Substitutions in a minibinder against a Methanomicrobia PIN domain protein

The binder covers a surface of helices and strands on a PIN domain-containing protein from Methanomicrobia, where aromatic and aliphatic side chains mix with polar and charged ones. The binder has 64 residues, forming two helices joined by an acidic loop.

Target sequence: MIYRRRKGMIIFDASSIIYLLREAYFPRAFGISKKHGYDLAITEKVYDELEKNPETFNLLNSCKDFLVIHNVDEQCISRISKRYPWLHEGEISVLCACMEKEKSGENYKCIINEIAEQLSSRFGIKANGTIDLLLGQRE

Starting binder: QSPRFRRKLAFILKLLSAFYPLFVDNDDDDDDDDGDGDGDANRKRAEFSEFATEFLSEFFKTNQ

The predicted pose of the binder on its target:
Amino acid sequence: MIYRRRKGMIIFDASSIIYLLREAYFPRAFGISKKHGYDLAITEKVYDELEKNPETFNLLNSCKDFLVIHNVDEQCISRISKRYPWLHEGEISVLCACMEKEKSGENYKCIINEIAEQLSSRFGIKANGTIDLLLGQRE
Amino acid sequence: QSPRFRRKLAFILKLLSAFYPLFVDNDDDDDDDDGDGDGDANRKRAEFSEFATEFLSEFFKTNQ
């Protein structure tokens, strides 16, 4: 089971991983996903953001053996933040990581908020929005 | 049944929908010389079904 063929990477922004860990209480998602060939990832910038909240960080540490922390290109972050100053650095870092994966041809998907998802086509990346969950309007 | 639980479930299902293309949309499956494209697609679907079943089972255990 632990030798499942690698299928790809899912890269989370901070809001999505906080929701998974604190609201859904599902840190086991990481181990189950890794068992089946998925890498679940955040960026260094998202990791730094999560460090600021002890409860969230403790939950993250409980699954860190199955979590990938993706390096970021500071030049990419600087370039994107100048054009989109309303985006948080964590979100920008995820977009940058996804652009890197797109260039390398690695199989991946982003889990990001809907505003950043609307921008994803401009960056040529594969993204999944979470806006429906944030609004809480549907039954 | 609660609205909060329904939001959690919706998030989990949306997350699973991100996993599904990584299982299934990983190549040009129509380049199949031996005619087993249905067999390969069935294997990929079975692998995803196994993953999704375990994923959801653990989610329900945690949130029940």

All structures and binding changes here come from computer prediction, not laboratory measurement. Each round alters the working design, meaning the best binder so far, and is judged against it. Residues belong to the binder unless marked as the target's.

Problem 1. In helix 1, K14 makes a backbone hydrogen bond with target N128, and in helix 2, T62 rests on target Y25. What does K14F+T62I do?

Solution. It is predicted to be roughly neutral and is not kept. F14 meets target I111, N128, G129 and T130, and I62 adds target F26. L15 loses target I111, perhaps offsetting those gains.

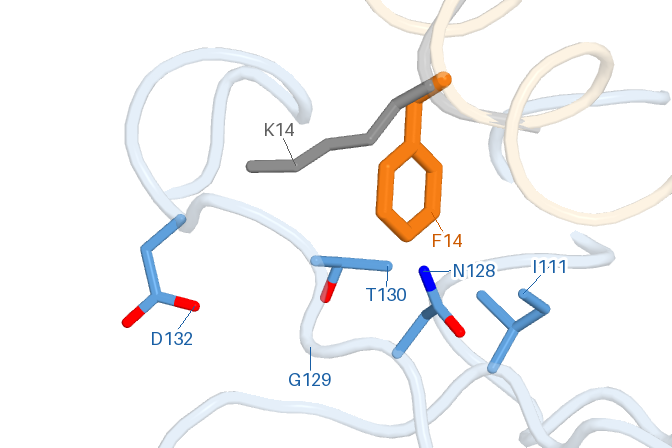
K14F beside target I111 and N128, with the old side chain gray, the new one orange and target residues blue. These views use one predicted model apiece and draw its polar contacts as dashes; the discussion ignores those that don't recur across predictions.

Problem 2. F11 in helix 1 lies against target Y19 and L20, and F51 in helix 2 against target I32, S33, H36 and Y38. How does F11D+F51Q fare?

Solution. The modelled interface deteriorates sharply, leaving no reliable placement for the binder. Trading two rings for polar groups probably removes hydrophobic packing, though their effects cannot be separated.

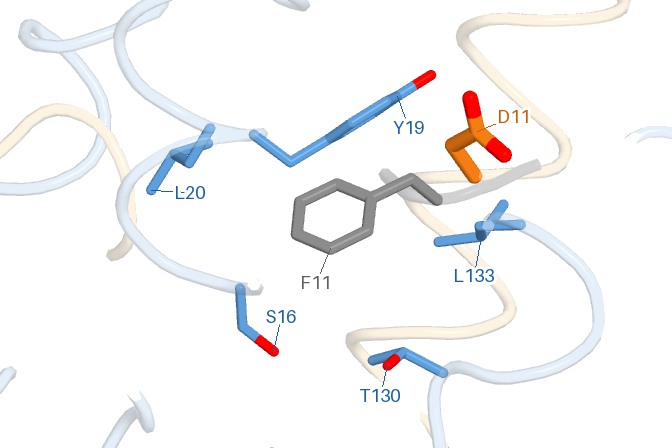
F11D overlaid on the earlier pose, near target Y19 and L20.

Problem 3. In helix 2, R43 sits near the similarly charged target R5, and N63 hydrogen-bonds to the backbone of target A24. What follows from R43S+N63R?

Solution. It is predicted to be deleterious. Neither new residue holds a contact, and T62 leaves target Y25. Loosening the helix end may outweigh any relief from repulsion.

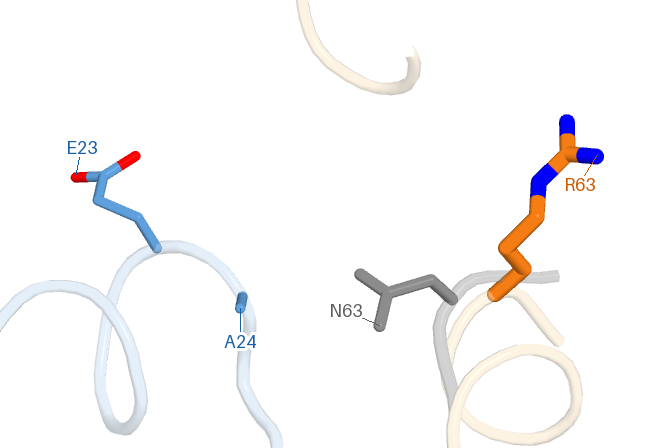
N63R near target E23 and A24.

Problem 4. K14 bonds to target N128, loop residue N26 grazes target R5 and N107, and G39 in helix 2 has no lasting partner. What about K14F+N26S+G39A?

Solution. The modelled interface is about unchanged. F14 contacts target I111, N128, T130 and L133, while S26 and A39 stay unengaged. Added packing here again brings no evident gain.

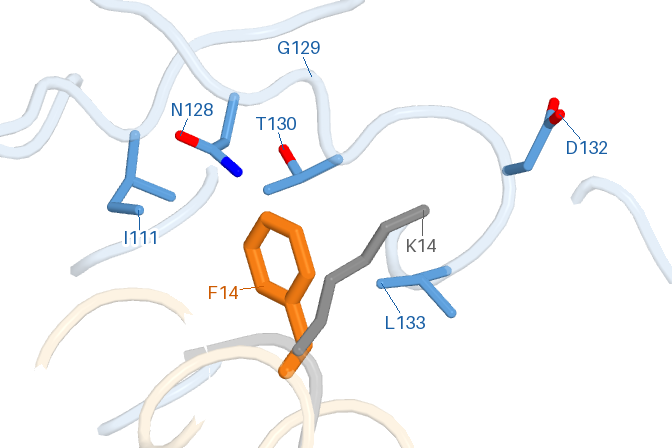
K14F among target I111, N128, T130 and L133.

Problem 5. K8 in helix 1 touches target E23 and A24, bonding to the former's backbone, while F11 covers target Y19 and L20. What happens with K8V+F11N?

Solution. The pair is predicted to be about neutral, so the starting binder stays. V8 retains target A24, and N11 hydrogen-bonds to target Y19 and the backbone of target D132. These bonds may compensate for the missing ring.

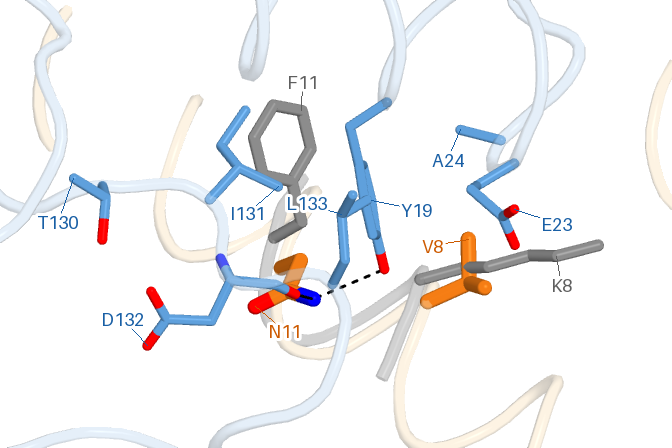
K8V+F11N with target Y19, A24 and D132.

Problem 6. F11 and F51 lean on the target's helices, and S17 in helix 1 brushes target N128. What is the effect of F11M+S17T+F51H?

Solution. It is predicted to be strongly deleterious, with no dependable pose. Since position 11 can accept asparagine, suspicion falls on the more polar ring at 51, although that substitution is not isolated.

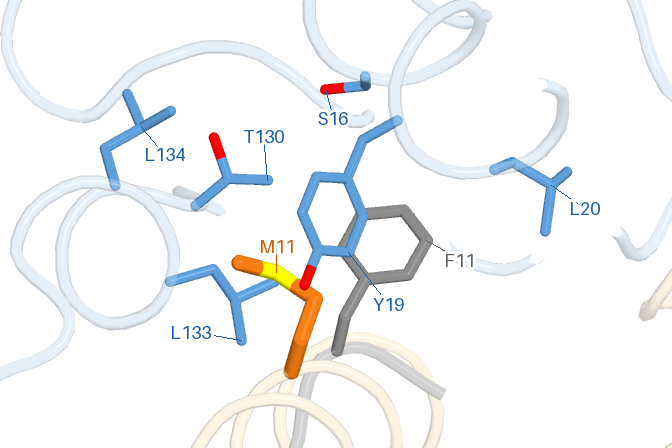
F11M superimposed on the earlier pose, beside target Y19 and L20.

Problem 7. K14 has its backbone bond to target N128, and loop residue D27 has no stable contact. What does K14S+D27A do?

Solution. The modelled interface improves, and this becomes the working design. S14 only skims target N128 and G129. Elsewhere F11 gains target S16, N26 target N107 and F55 target I32, while other contacts lapse, including the E50 salt bridge to target R4. A smaller residue may let the binder settle differently, but the contacts give no clear cause.

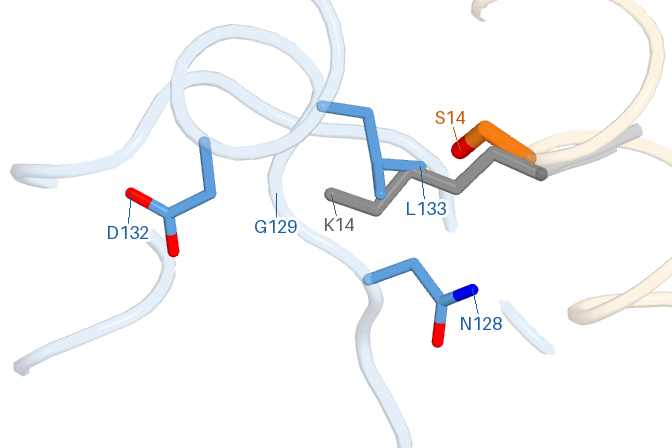
K14S near target N128 and G129.

Problem 8. A18 in helix 1 lightly touches target I10, K109, I111 and N128, and E58 in helix 2 lies on target F26 and I32. How does A18D+E58Y fare?

Solution. It is predicted to be strongly deleterious. D18 hydrogen-bonds to target N128 and Y58 adds target R28, but S17 and L22 lose their bonds to target N128 and N107, respectively. Aspartate may crowd the helix where it meets the target's strands.

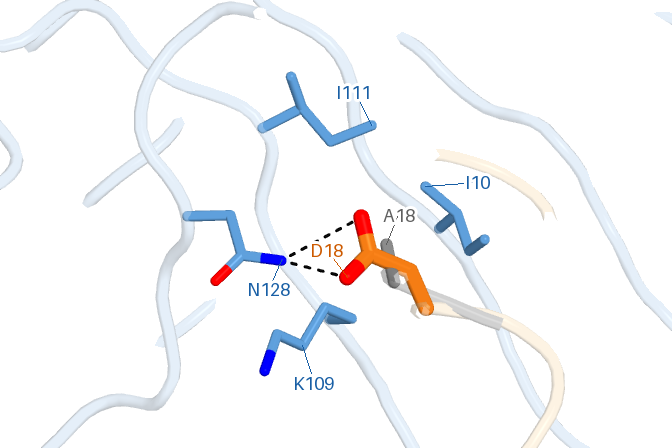
A18D facing target I10, K109, I111 and N128.

Problem 9. I12 in helix 1 touches target F26, A18 faces the strands, and F60 in helix 2 lacks a steady partner. What comes of I12L+A18Q+F60V?

Solution. The modelled interface deteriorates. L12 keeps target F26, V60 remains free, and Q18 presses on target I111 and N128. The same S17 and L22 bonds disappear, again suggesting limited room at 18.

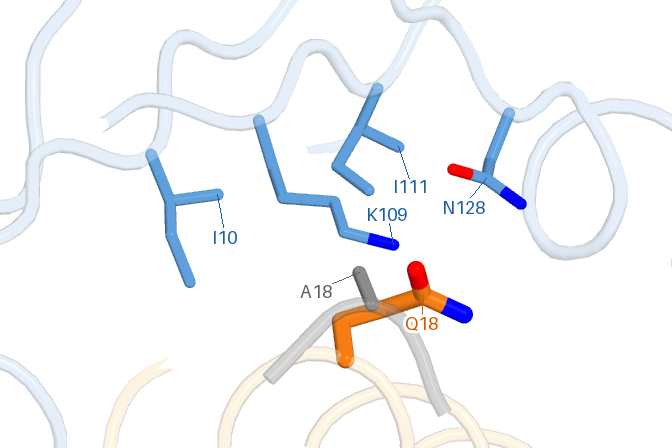
A18Q beside target I111 and N128.

Problem 10. K8 bonds to target Y19 and E23 and touches target A24. In helix 2, E47 grazes target K7, and F55 covers target F26, A29 and I32. What about K8A+E47S+F55M?

Solution. The set is predicted to be beneficial and is carried forward. A8 keeps only target A24, S47 has no steady contact, and M55 retains the ring's partners. Flexible methionine may fit this hydrophobic patch better, but no single substitution can take the credit.

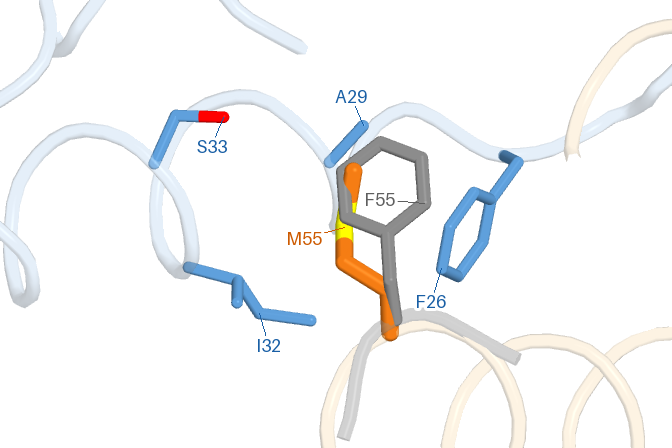
F55M against target F26, A29 and I32.

Problem 11. S17 and loop residue D34 now have no lasting contacts, and A18 skims target I10, K109 and N128. What does S17R+A18Q+D34G do?

Solution. The modelled interface deteriorates greatly. R17 and G34 find no partners, Q18 makes only glancing contacts, and L22 loses its backbone bond to target N107. Bulk at 18 is a plausible cause.

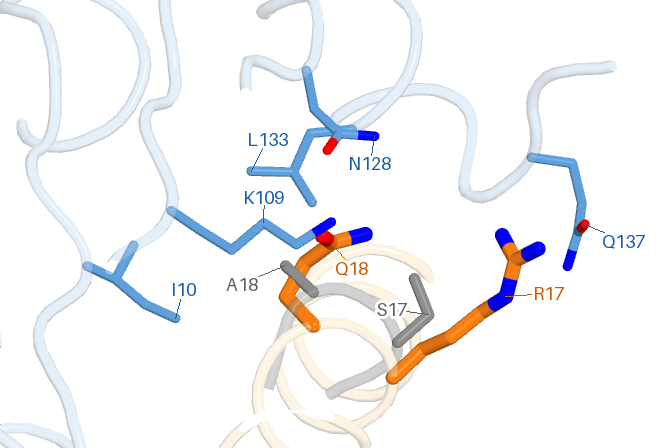
S17R+A18Q near target K109, N128 and L133.

Problem 12. In helix 1, A10 brushes target L133 and Q137, and F23 rests on target Y38. What follows from A10K+F23W?

Solution. It is predicted to be strongly deleterious. K10 holds no contact, and W23 lies against target R5 and K7 instead. Trading an aromatic partner for flexible, charged ones may contribute.

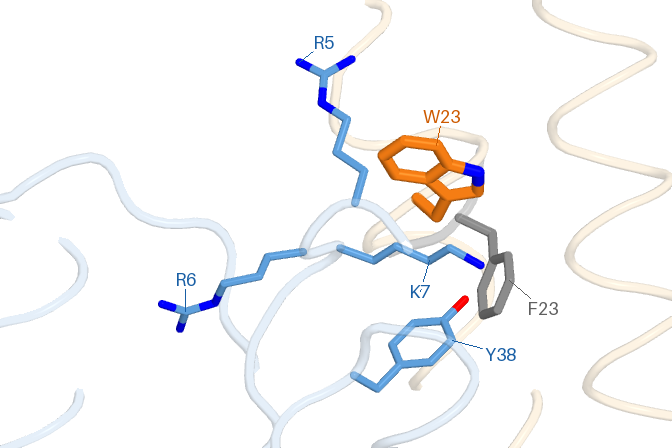
F23W with target R5, K7 and Y38.

Problem 13. R4 in helix 1 just reaches target E23, and I12 sits on target F26. How does R4Y+I12W fare?

Solution. The modelled interface deteriorates severely. Y4 bonds to the backbone of target Y25, and W12 spreads across target L20, F26 and A29. Farther along, L22 loses its packing with target I10, Y38 and N107, as though the larger rings lever that end away.

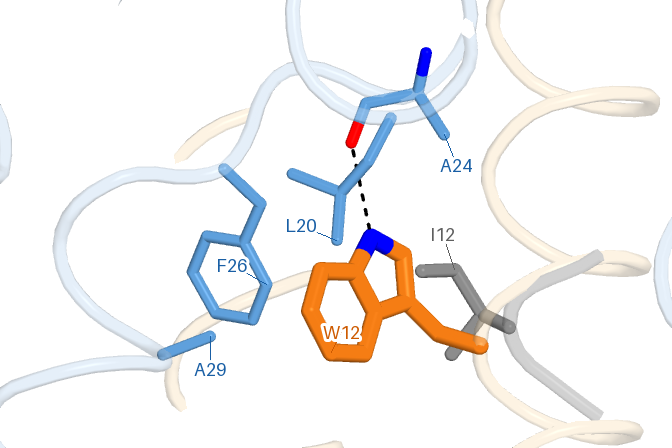
I12W among target L20, A24, F26 and A29.

Problem 14. With I12 on target F26 and A18 close to target I10, K109 and N128, what does I12L+A18Q do?

Solution. It is predicted to be strongly deleterious. L12 preserves its contact, and Q18 meets target N128. Glutamine is the likelier cause, though the contacts alone do not explain the drop.

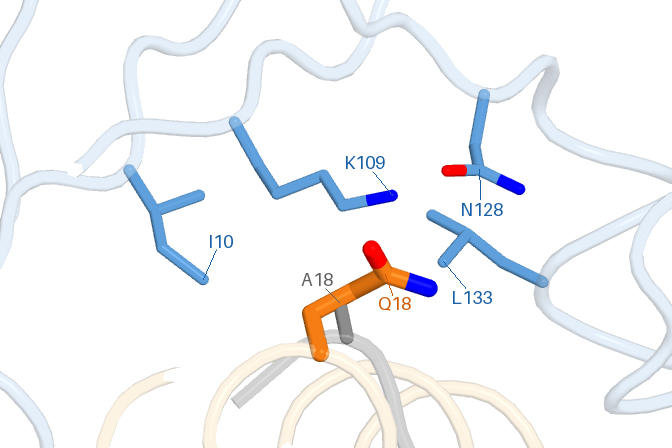
A18Q near target I10, K109 and N128.

Problem 15. Neither D25, at the end of helix 1, nor D30 in the loop steadily touches the target. What happens with D25N+D30E?

Solution. The pair is predicted to be essentially neutral and is not retained. Both residues remain unengaged, which probably explains the tolerance.

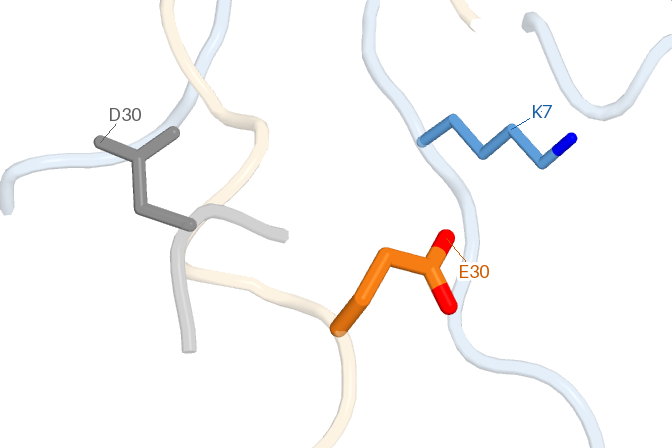
D30E and target K7, with the old binder overlaid on the new pose.

Problem 16. F11 contacts target Y19, L20 and L133. E54 in helix 2 touches target I32, forms a salt bridge with target K35 and hydrogen-bonds to target H36. What about F11W+E54Y?

Solution. The modelled interface deteriorates drastically, and no trustworthy pose emerges. Tryptophan may be too large, and tyrosine cannot supply the charge for the salt bridge. Either could be responsible.

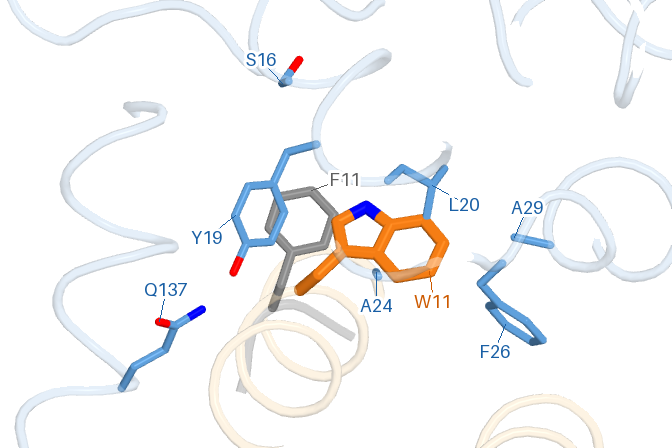
F11W placed on the earlier pose, near target Y19 and L20.

Problem 17. Along helix 1, F11 covers target Y19, L20 and L133, L15 meets target F12, and L22 nestles among target I10, Y38, N107 and Y108. What does F11L+L15E+L22V do?

Solution. It is predicted to be strongly deleterious, and the binder's placement becomes uncertain. Burying a charge at 15 is probably costly, and the smaller residues at 11 and 22 may leave gaps.

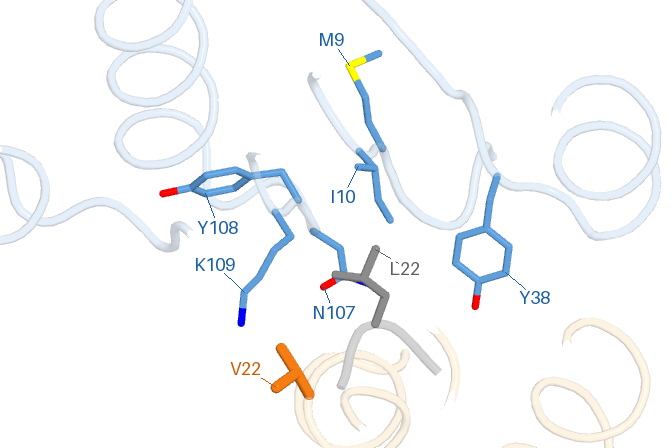
L22V overlaid on the earlier pose, among target I10, Y38, N107 and Y108.

Problem 18. A18 grazes target I10, K109 and N128, while D30 has no regular partner. How does A18Q+D30E fare?

Solution. The modelled interface deteriorates sharply, even though Q18 touches target I111 and hydrogen-bonds to target N128. Because D30E is tolerated in round 15, A18Q is the probable cause. A new hydrogen bond apparently cannot make up for extra bulk here.

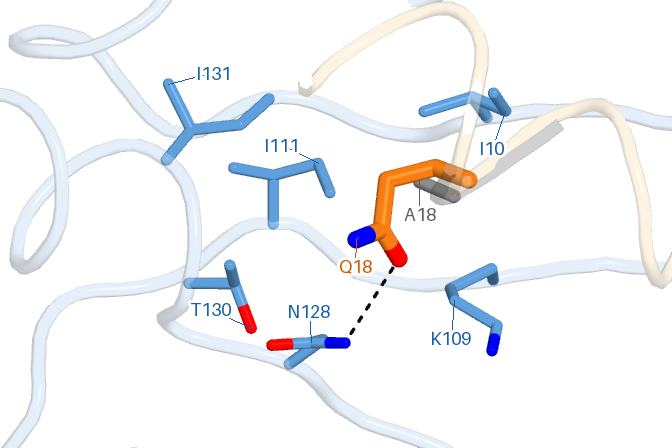
A18Q beside target K109, I111 and N128.

The best design overall carries K8A+K14S+D27A+E47S+F55M, from rounds 7 and 10. Its interface is confidently modelled and is predicted to be far better than the starting one.

Final binder: QSPRFRRALAFILSLLSAFYPLFVDNADDDDDDDGDGDGDANRKRASFSEFATEMLSEFFKTNQ

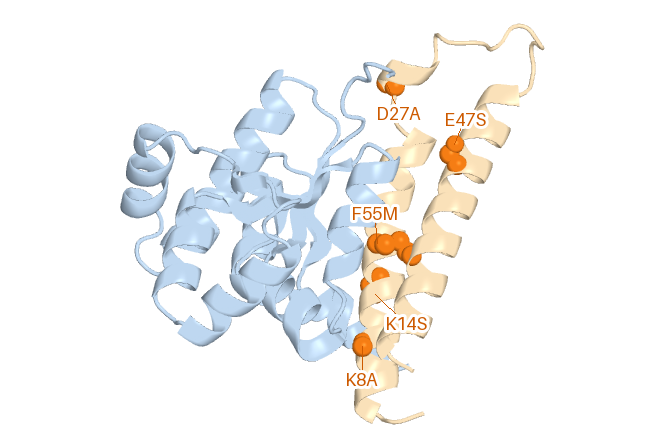
The final complex, with the target pale blue, the binder pale orange and substituted side chains as orange spheres.

The predictions favor a hydrophobic face spanning both helices. Helix 1 sets I12 on target F26, L15 on target F12, and F19, L22 and F23 around target Y38, with the L22 backbone bonded to target N107. Helix 2 sets F51 and M55 around target I32, while acidic E54 and E58 pair with target K35 and R28, and N63 bonds to the backbone of target A24. Position 11 suits phenylalanine against target Y19 and L20, though a hydrogen-bonding asparagine is tolerated alongside K8V.

They also favor small residues at 8 and 14, as parts of combined substitutions, and most clearly alanine at 18. They disfavor glutamine or aspartate at 18 and, on evidence from combinations only, polar residues at 51, a charge at 15, and tryptophan at 11, 12 or 23. On this surface, added contacts appear to matter less than keeping both helices seated.